Biochemist: The target is a putative bacterial HicB protein, or possibly one domain of it: MIYKGYEAVIEYDEEDQILVGRVINTKDIIVFDGLSVDEIKQSFHQVIDEYLADCQQFNKTPSQMTSNQLT

The starting binder is a nanobody, numbered sequentially along its chain: QVQLVESGGGLVQAGGSLRLSCAASGFAFSNRAMRWYRQAPGKEREWVAAISSDGTITYYADSVKGRFTISRDNAKNTVYLQMNSLKPEDTAVYYCNVLQGYLPYGPEYYWGQGTQVTVSA

Structure prediction before any mutation:
Amino acid sequence: MIYKGYEAVIEYDEEDQILVGRVINTKDIIVFDGLSVDEIKQSFHQVIDEYLADCQQFNKTPSQMTSNQLT
Amino acid sequence: QVQLVESGGGLVQAGGSLRLSCAASGFAFSNRAMRWYRQAPGKEREWVAAISSDGTITYYADSVKGRFTISRDNAKNTVYLQMNSLKPEDTAVYYCNVLQGYLPYGPEYYWGQGTQVTVSA
């Protein structure tokens, strides 16, 4: 799934019965979870917005990598 | 800074009830799913229950289904575990847990200190 140029992969955690997402096109560790598809989509948007707001507040450049940088 | 403080544990006879609380701070509680785990002495920590951020979806481990109820109060930043029909095998330290969204503020998962539940025969 994609939001504001960030790409995330979603996995199901069978042990904990929860969906877990992580952003794949960044050098930072950005993760989120949810109990449903709708919840994890909302969590993705919220965590990206929080990350970007923190970057702006602390005068940091958000880390976003192209697919060439990932391969 | 993420903080989780569990309370409400104690000693109870089998068949009894306890209500655990987890007070949360330092993150957007109403935007996060929350979970309960437990760990008995000499055993691995096991998942017990999960609740969605708005409280509308709940899941339970088979061992507690029908006896335990997870709930939350987003106005008080608190998640609860109502434990009924308690059994000696429910004896453990109970932990609440949240996934933090990003670094640099620490690991992906945050745990409280736990609250001891002891169920006597």

What does the site look like?

Structural biologist: The structures and binding changes here are all computed, with nothing measured. The nanobody's CDR3 lies along the target's I29 to D33, with Y102 reaching a helix around V47 and Y51. CDR2 surrounds target L35 and hydrogen-bonds to E39. Binder R35 forms salt bridges with target D16 and D33, and binder R32 with target E50.

Biochemist: If we introduce Y59W/L99F, should we expect the binder to improve?

Structural biologist: No, expect a steep decline. Binder Y59 rests on target Q17 and L35, and L99 on target V31, F32 and D33. The variant has no reliable pose, so crowding by the larger rings is only a guess.

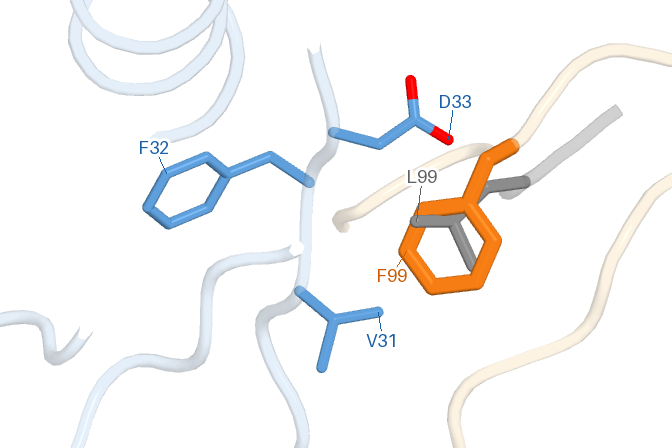
L99F beside target V31, F32 and D33, with the old side chain gray, the new one orange and target residues blue. Dashes in these pictures mark polar contacts in a single prediction; a bond that most other predictions lack is treated as absent in the text.

Biochemist: Does G101R/E108L strengthen or weaken the complex?

Structural biologist: It is predicted to weaken it. Binder G101 makes a backbone hydrogen bond with target V31, while E108 has no stable contact. The new pose is too uncertain to show why the pair suffers.

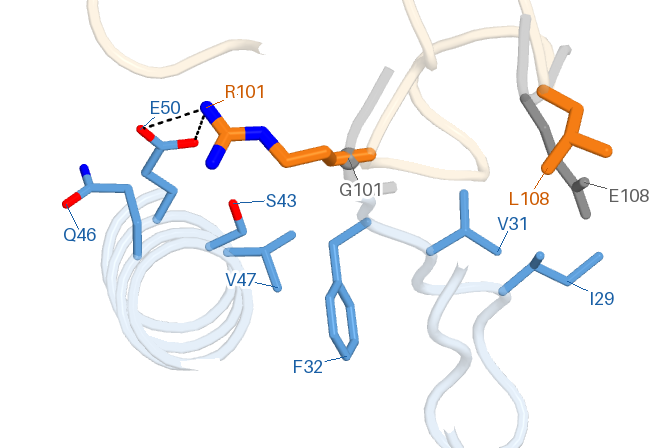
G101R/E108L near target I29, V31, Q46, V47 and E50.

Biochemist: Where does A28W/A33L/Y59H/Y105I belong: stronger, weaker or no change?

Structural biologist: No change is predicted. Binder L33 fills in against target I18, D33, G34 and L35, where alanine made little contact. W28 meets target E50, H59 hydrogen-bonds to the target's Q17 backbone, and I105 grazes target I29. However, binder S52 leaves target L35, and gains and losses may cancel. We keep the starting design.

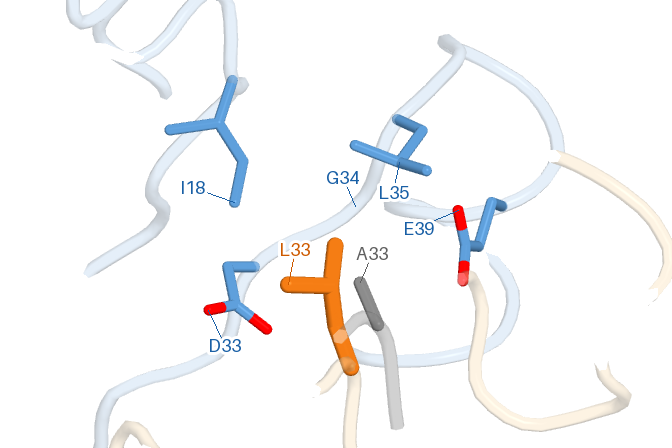
A33L among target I18, D33, G34, L35 and E39.

Biochemist: What's the binding verdict on S52K/G101A?

Structural biologist: Very unfavorable, with much weaker binding predicted. Binder S52 sits against target L35, and G101 pairs with the target's V31 backbone. A long, charged lysine may fit poorly beside that leucine, but there is no dependable pose to check.

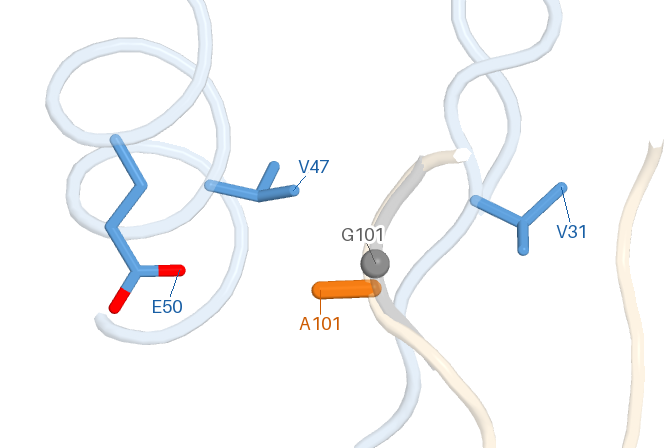
G101A near target V31, V47 and E50.

Biochemist: Should we expect A33F/L103V to help?

Structural biologist: No, expect a large decline. Binder L103 bonds to target I29 through its backbone, and A33 lightly touches target I18, D33 and E39. Phenylalanine may overfill that space, though the binder cannot be placed with confidence and valine could also contribute.

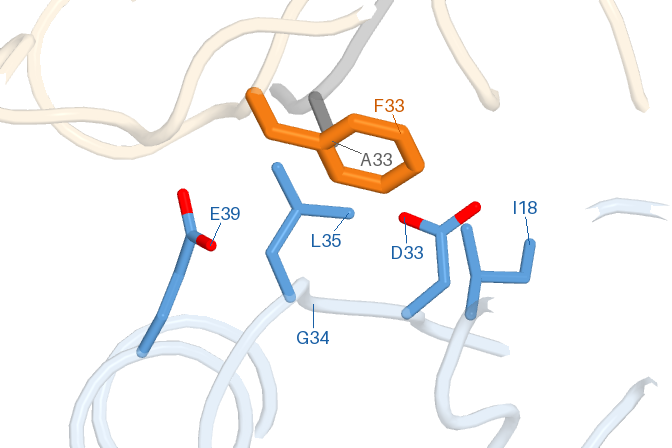
A33F among target I18, D33, G34, L35 and E39.

Biochemist: Does A33D/I51M strengthen or weaken binding?

Structural biologist: It weakens predicted binding greatly. Binder I51 only brushes target L35, and no convincing pose emerges for the variant. Repulsion is plausible, since the aspartate would sit near the target's acidic D33 and E39.

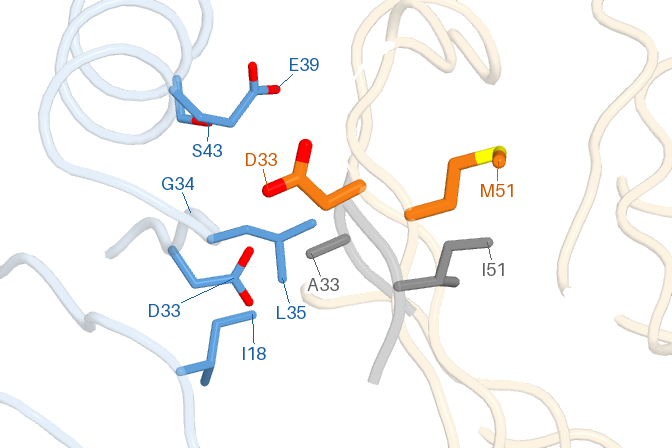
A33D/I51M near target I18, D33, L35 and E39.

Biochemist: Is N31Y/Y102F stronger, weaker or unchanged?

Structural biologist: Essentially unchanged in the prediction. Binder Y31 still touches target Q46 but loses asparagine's hydrogen bond. F102 gives up the hydrogen bond to target D54 and some packing, while staying against Y51 and D54. Neither bond seems essential, and neither swap is adopted here.

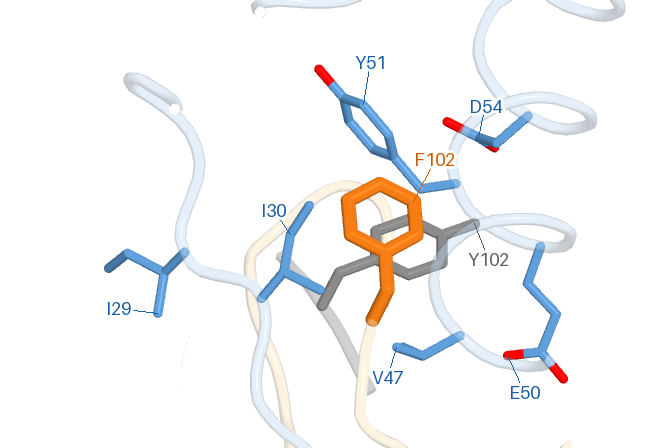
Y102F beside target I30, V47, E50, Y51 and D54.

Biochemist: And the verdict on A28V/Y59W?

Structural biologist: Unfavorable, with weaker binding expected. Binder A28 hardly reaches target E50, whereas Y59 lies on target Q17 and L35. Again the pose is unreliable. Both variants containing Y59W decline, which casts suspicion on tryptophan without isolating it.

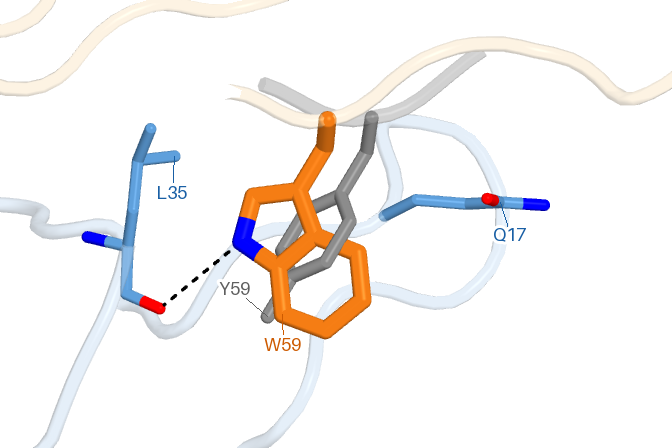
Y59W beside target Q17 and L35.

Biochemist: Would A33V/Y102F/P104S/E108L improve the binder?

Structural biologist: Yes, improvement is expected. Binder V33 nestles against target I18, D33, G34 and L35, and L108 gains contact with target I29 and V31. F102 stays on the helix without the hydrogen bond to target D54, and position 104 makes no lasting contact before or after. Added nonpolar packing probably helps, though no single swap can be credited. This becomes the best design so far.

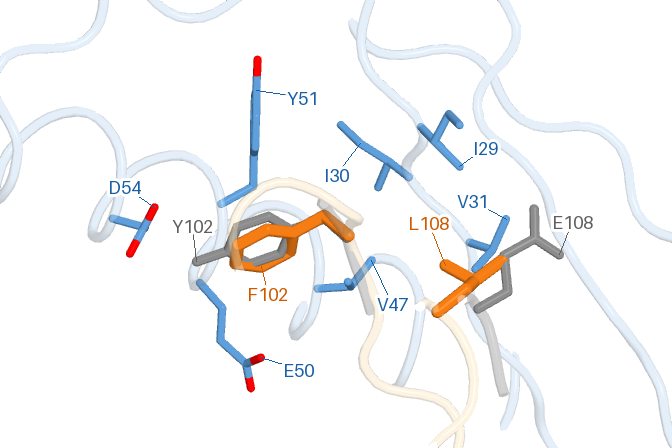
Y102F/E108L near target I29, I30, V31, Y51 and D54.

Biochemist: On that background, does Y59D/Y105N strengthen or weaken the complex?

Structural biologist: The prediction is that it weakens it. Binder D59 loses tyrosine's packing on target L35 and only skims Q17, while position 105 remains uninvolved. The pose shifts, and despite some new CDR1 contacts, binder R32 and R35 lose their salt bridges to target E50 and D33, respectively. The ring at 59 may help seat the binder.

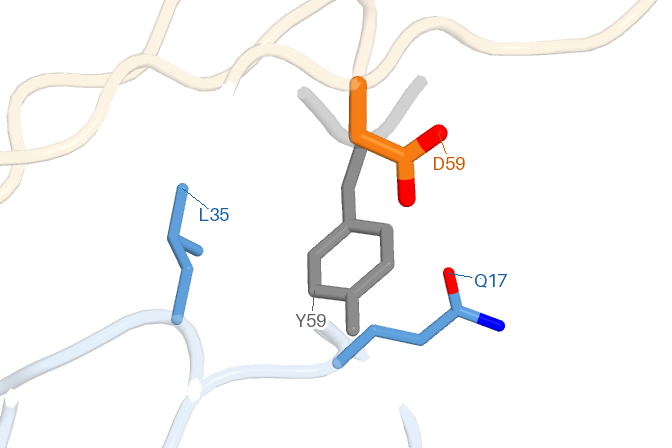
Y59D beside target Q17 and L35.

Biochemist: Which bin does G101R/L103P go in?

Structural biologist: Stronger binder, as modelled. Binder R101 keeps the backbone bond to target V31, hydrogen-bonds to Q46, lies against V47 and takes over the E50 salt bridge from binder R32. Proline, lacking a backbone NH, gives up the bond to target I29 but packs against I29 and V31. Arginine's charge and long stem seem well matched to this helix. Yet G101R/E108L declined earlier, so the surrounding residues evidently matter. This is now the best design so far.

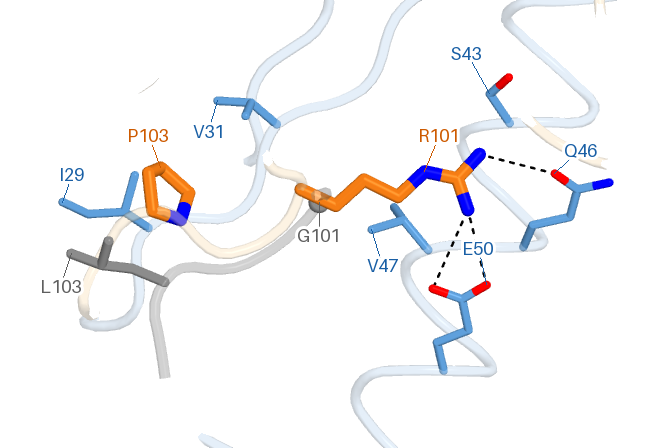
G101R/L103P near target I29, V31, Q46, V47 and E50.

Biochemist: What's the verdict on N31Q/V33K/L99Y/P103F?

Structural biologist: Strongly unfavorable for predicted binding. Binder N31 touches target Q46, while V33, L99 and P103 cover much of the target's stretch from I29 to L35. Every replacement is larger, so crowding is possible, but no trustworthy pose shows which matters.

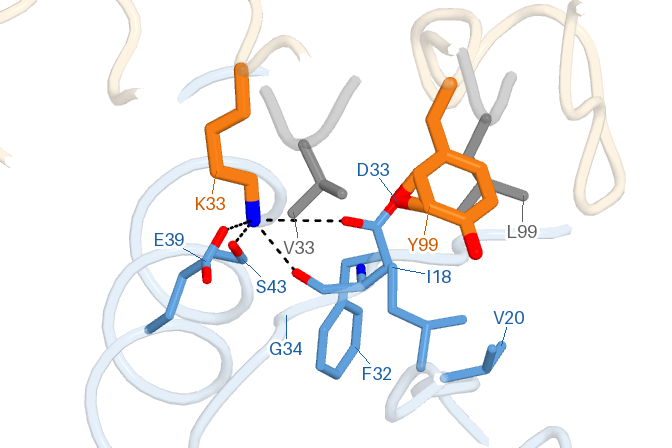
V33K/L99Y near target I18, F32, D33, G34 and E39.

Biochemist: Should we expect a gain from A50L/I57V?

Structural biologist: No, expect a sharp decline. Both binder positions still touch target L35, and L50 also reaches Q17. But binder R35 loses its salt bridge to target D16 and its packing on I18. The extra bulk at 50 may disturb that arginine.

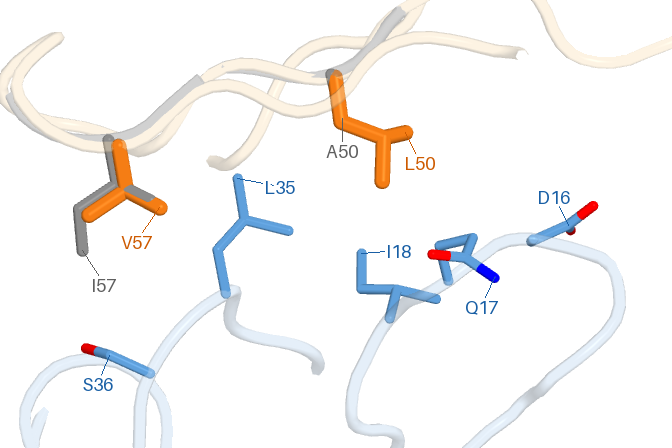
A50L/I57V near target D16, Q17, I18 and L35.

Biochemist: Does S52T/F102Y strengthen or weaken binding?

Structural biologist: It is predicted to weaken it greatly. Binder T52 adds contact with target E39, and Y102 keeps its packing and adds a hydrogen bond to the target's Y51 backbone. Meanwhile, binder I57 leaves target L35, and binder W47 leaves target D16. Tyrosine was tolerated at the start, so I suspect threonine's added methyl, though the swaps aren't separated.

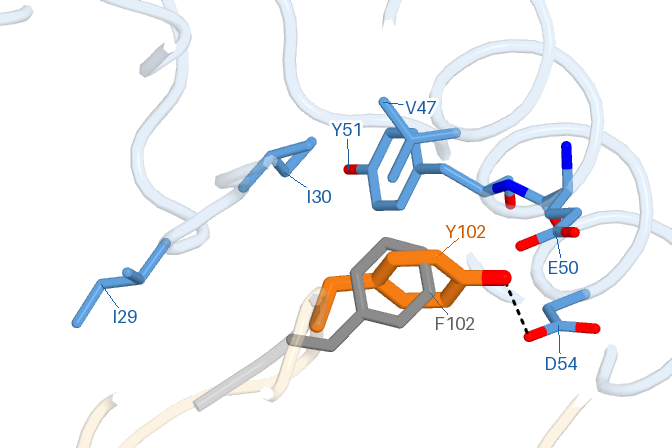
F102Y beside target I30, V47, E50 and Y51.

Biochemist: Is N31T/L99D a stronger binder, a weaker one or neither?

Structural biologist: Much weaker, by prediction. Binder T31 still touches target Q46, but D99 trades leucine's packing on target V31, F32 and D33 for a negative charge near D33, which probably repels it. Binder R35 also loses its salt bridge to target D16, and R101 its hydrogen bond to target Q46.

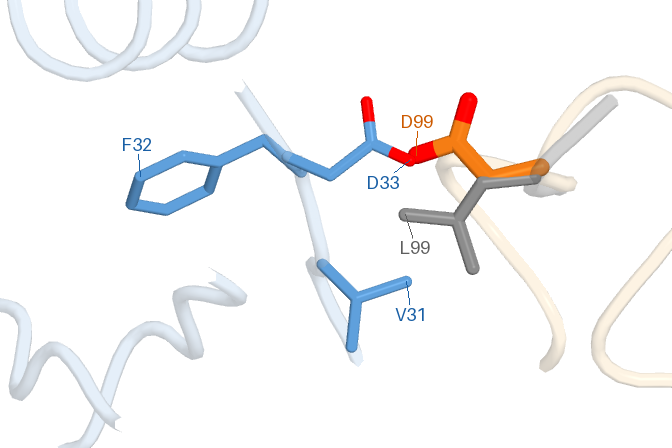
L99D beside target V31, F32 and D33.

Biochemist: What's the binding verdict on Q100N/Y105D?

Structural biologist: Favorable, with stronger binding predicted. Binder position 100 only grazes target V31 with either residue, and 105 has no persistent contact, so the contacts don't explain the gain. It becomes the best design so far.

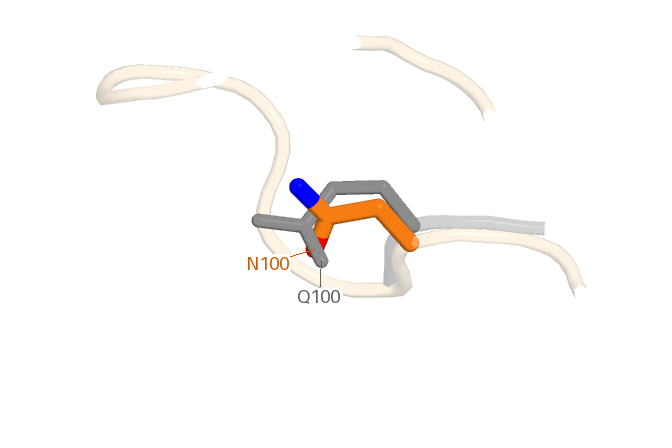
Q100N, with no target residue close enough to be drawn.

Biochemist: If we introduce S53T/R101I, should the binder improve?

Structural biologist: No, expect a decline. Binder T53 preserves the hydrogen bonds to target E39. I101 keeps the backbone bond to target V31 and packs on V31 and V47, but cannot make arginine's polar contacts with Q46 and E50. Binder R32 regains the E50 salt bridge, apparently without making up the loss, and binder F102 slips off target V47.

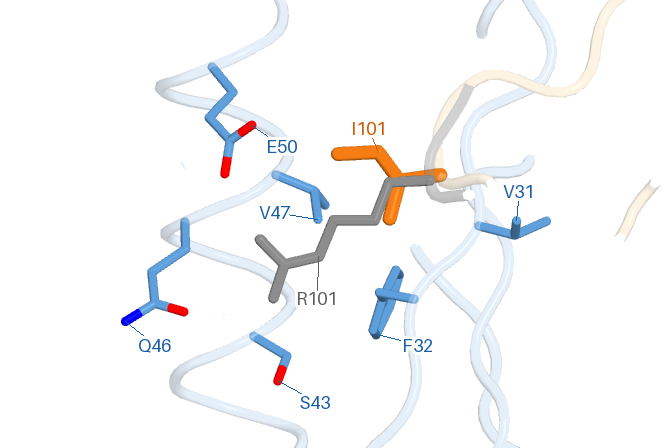
R101I near target V31, Q46, V47 and E50.

Biochemist: Which design is best overall?

Structural biologist: The one carrying A33V/Q100N/G101R/Y102F/L103P/P104S/Y105D/E108L. It has a confidently modelled interface and is predicted to bind far better than the start: QVQLVESGGGLVQAGGSLRLSCAASGFAFSNRVMRWYRQAPGKEREWVAAISSDGTITYYADSVKGRFTISRDNAKNTVYLQMNSLKPEDTAVYYCNVLNRFPSDGPLYYWGQGTQVTVSA

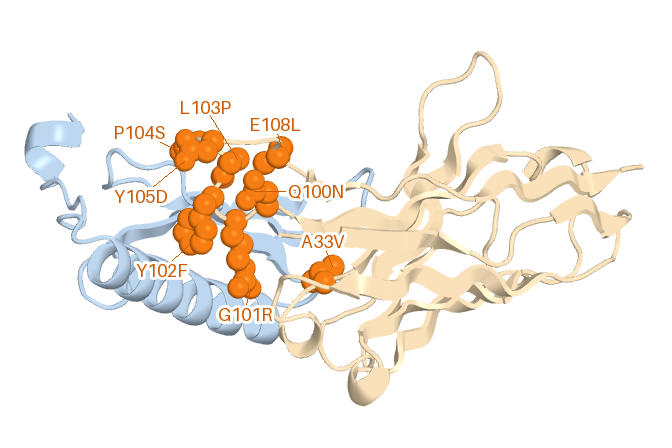
The final complex, with the target pale blue, the binder pale orange and side chains that differ from the start as orange spheres.

Biochemist: So what does this target want from a binder?

Structural biologist: The predictions favor moderately sized nonpolar side chains along the target's I29 to L35: valine at binder 33, leucine at 99 and, in this loop, proline at 103. Against the target's helix they favor R101, which reaches Q46 and E50 while its backbone pairs with V31, and an aromatic ring at 102, with no need for a hydroxyl.

Around target L35, they favor keeping binder A50 and S52 small, alongside I57 and Y59. The polar anchors to preserve are binder R35 with target D33, Y37 with target D16, and S53 with target E39.

They argue against aspartate at binder 33, 59 or 99, phenylalanine or lysine at 33, aromatic rings at 99, tryptophan at 59, and extra bulk at 50 or 52. Because the swaps come in groups, each of these preferences remains an inference.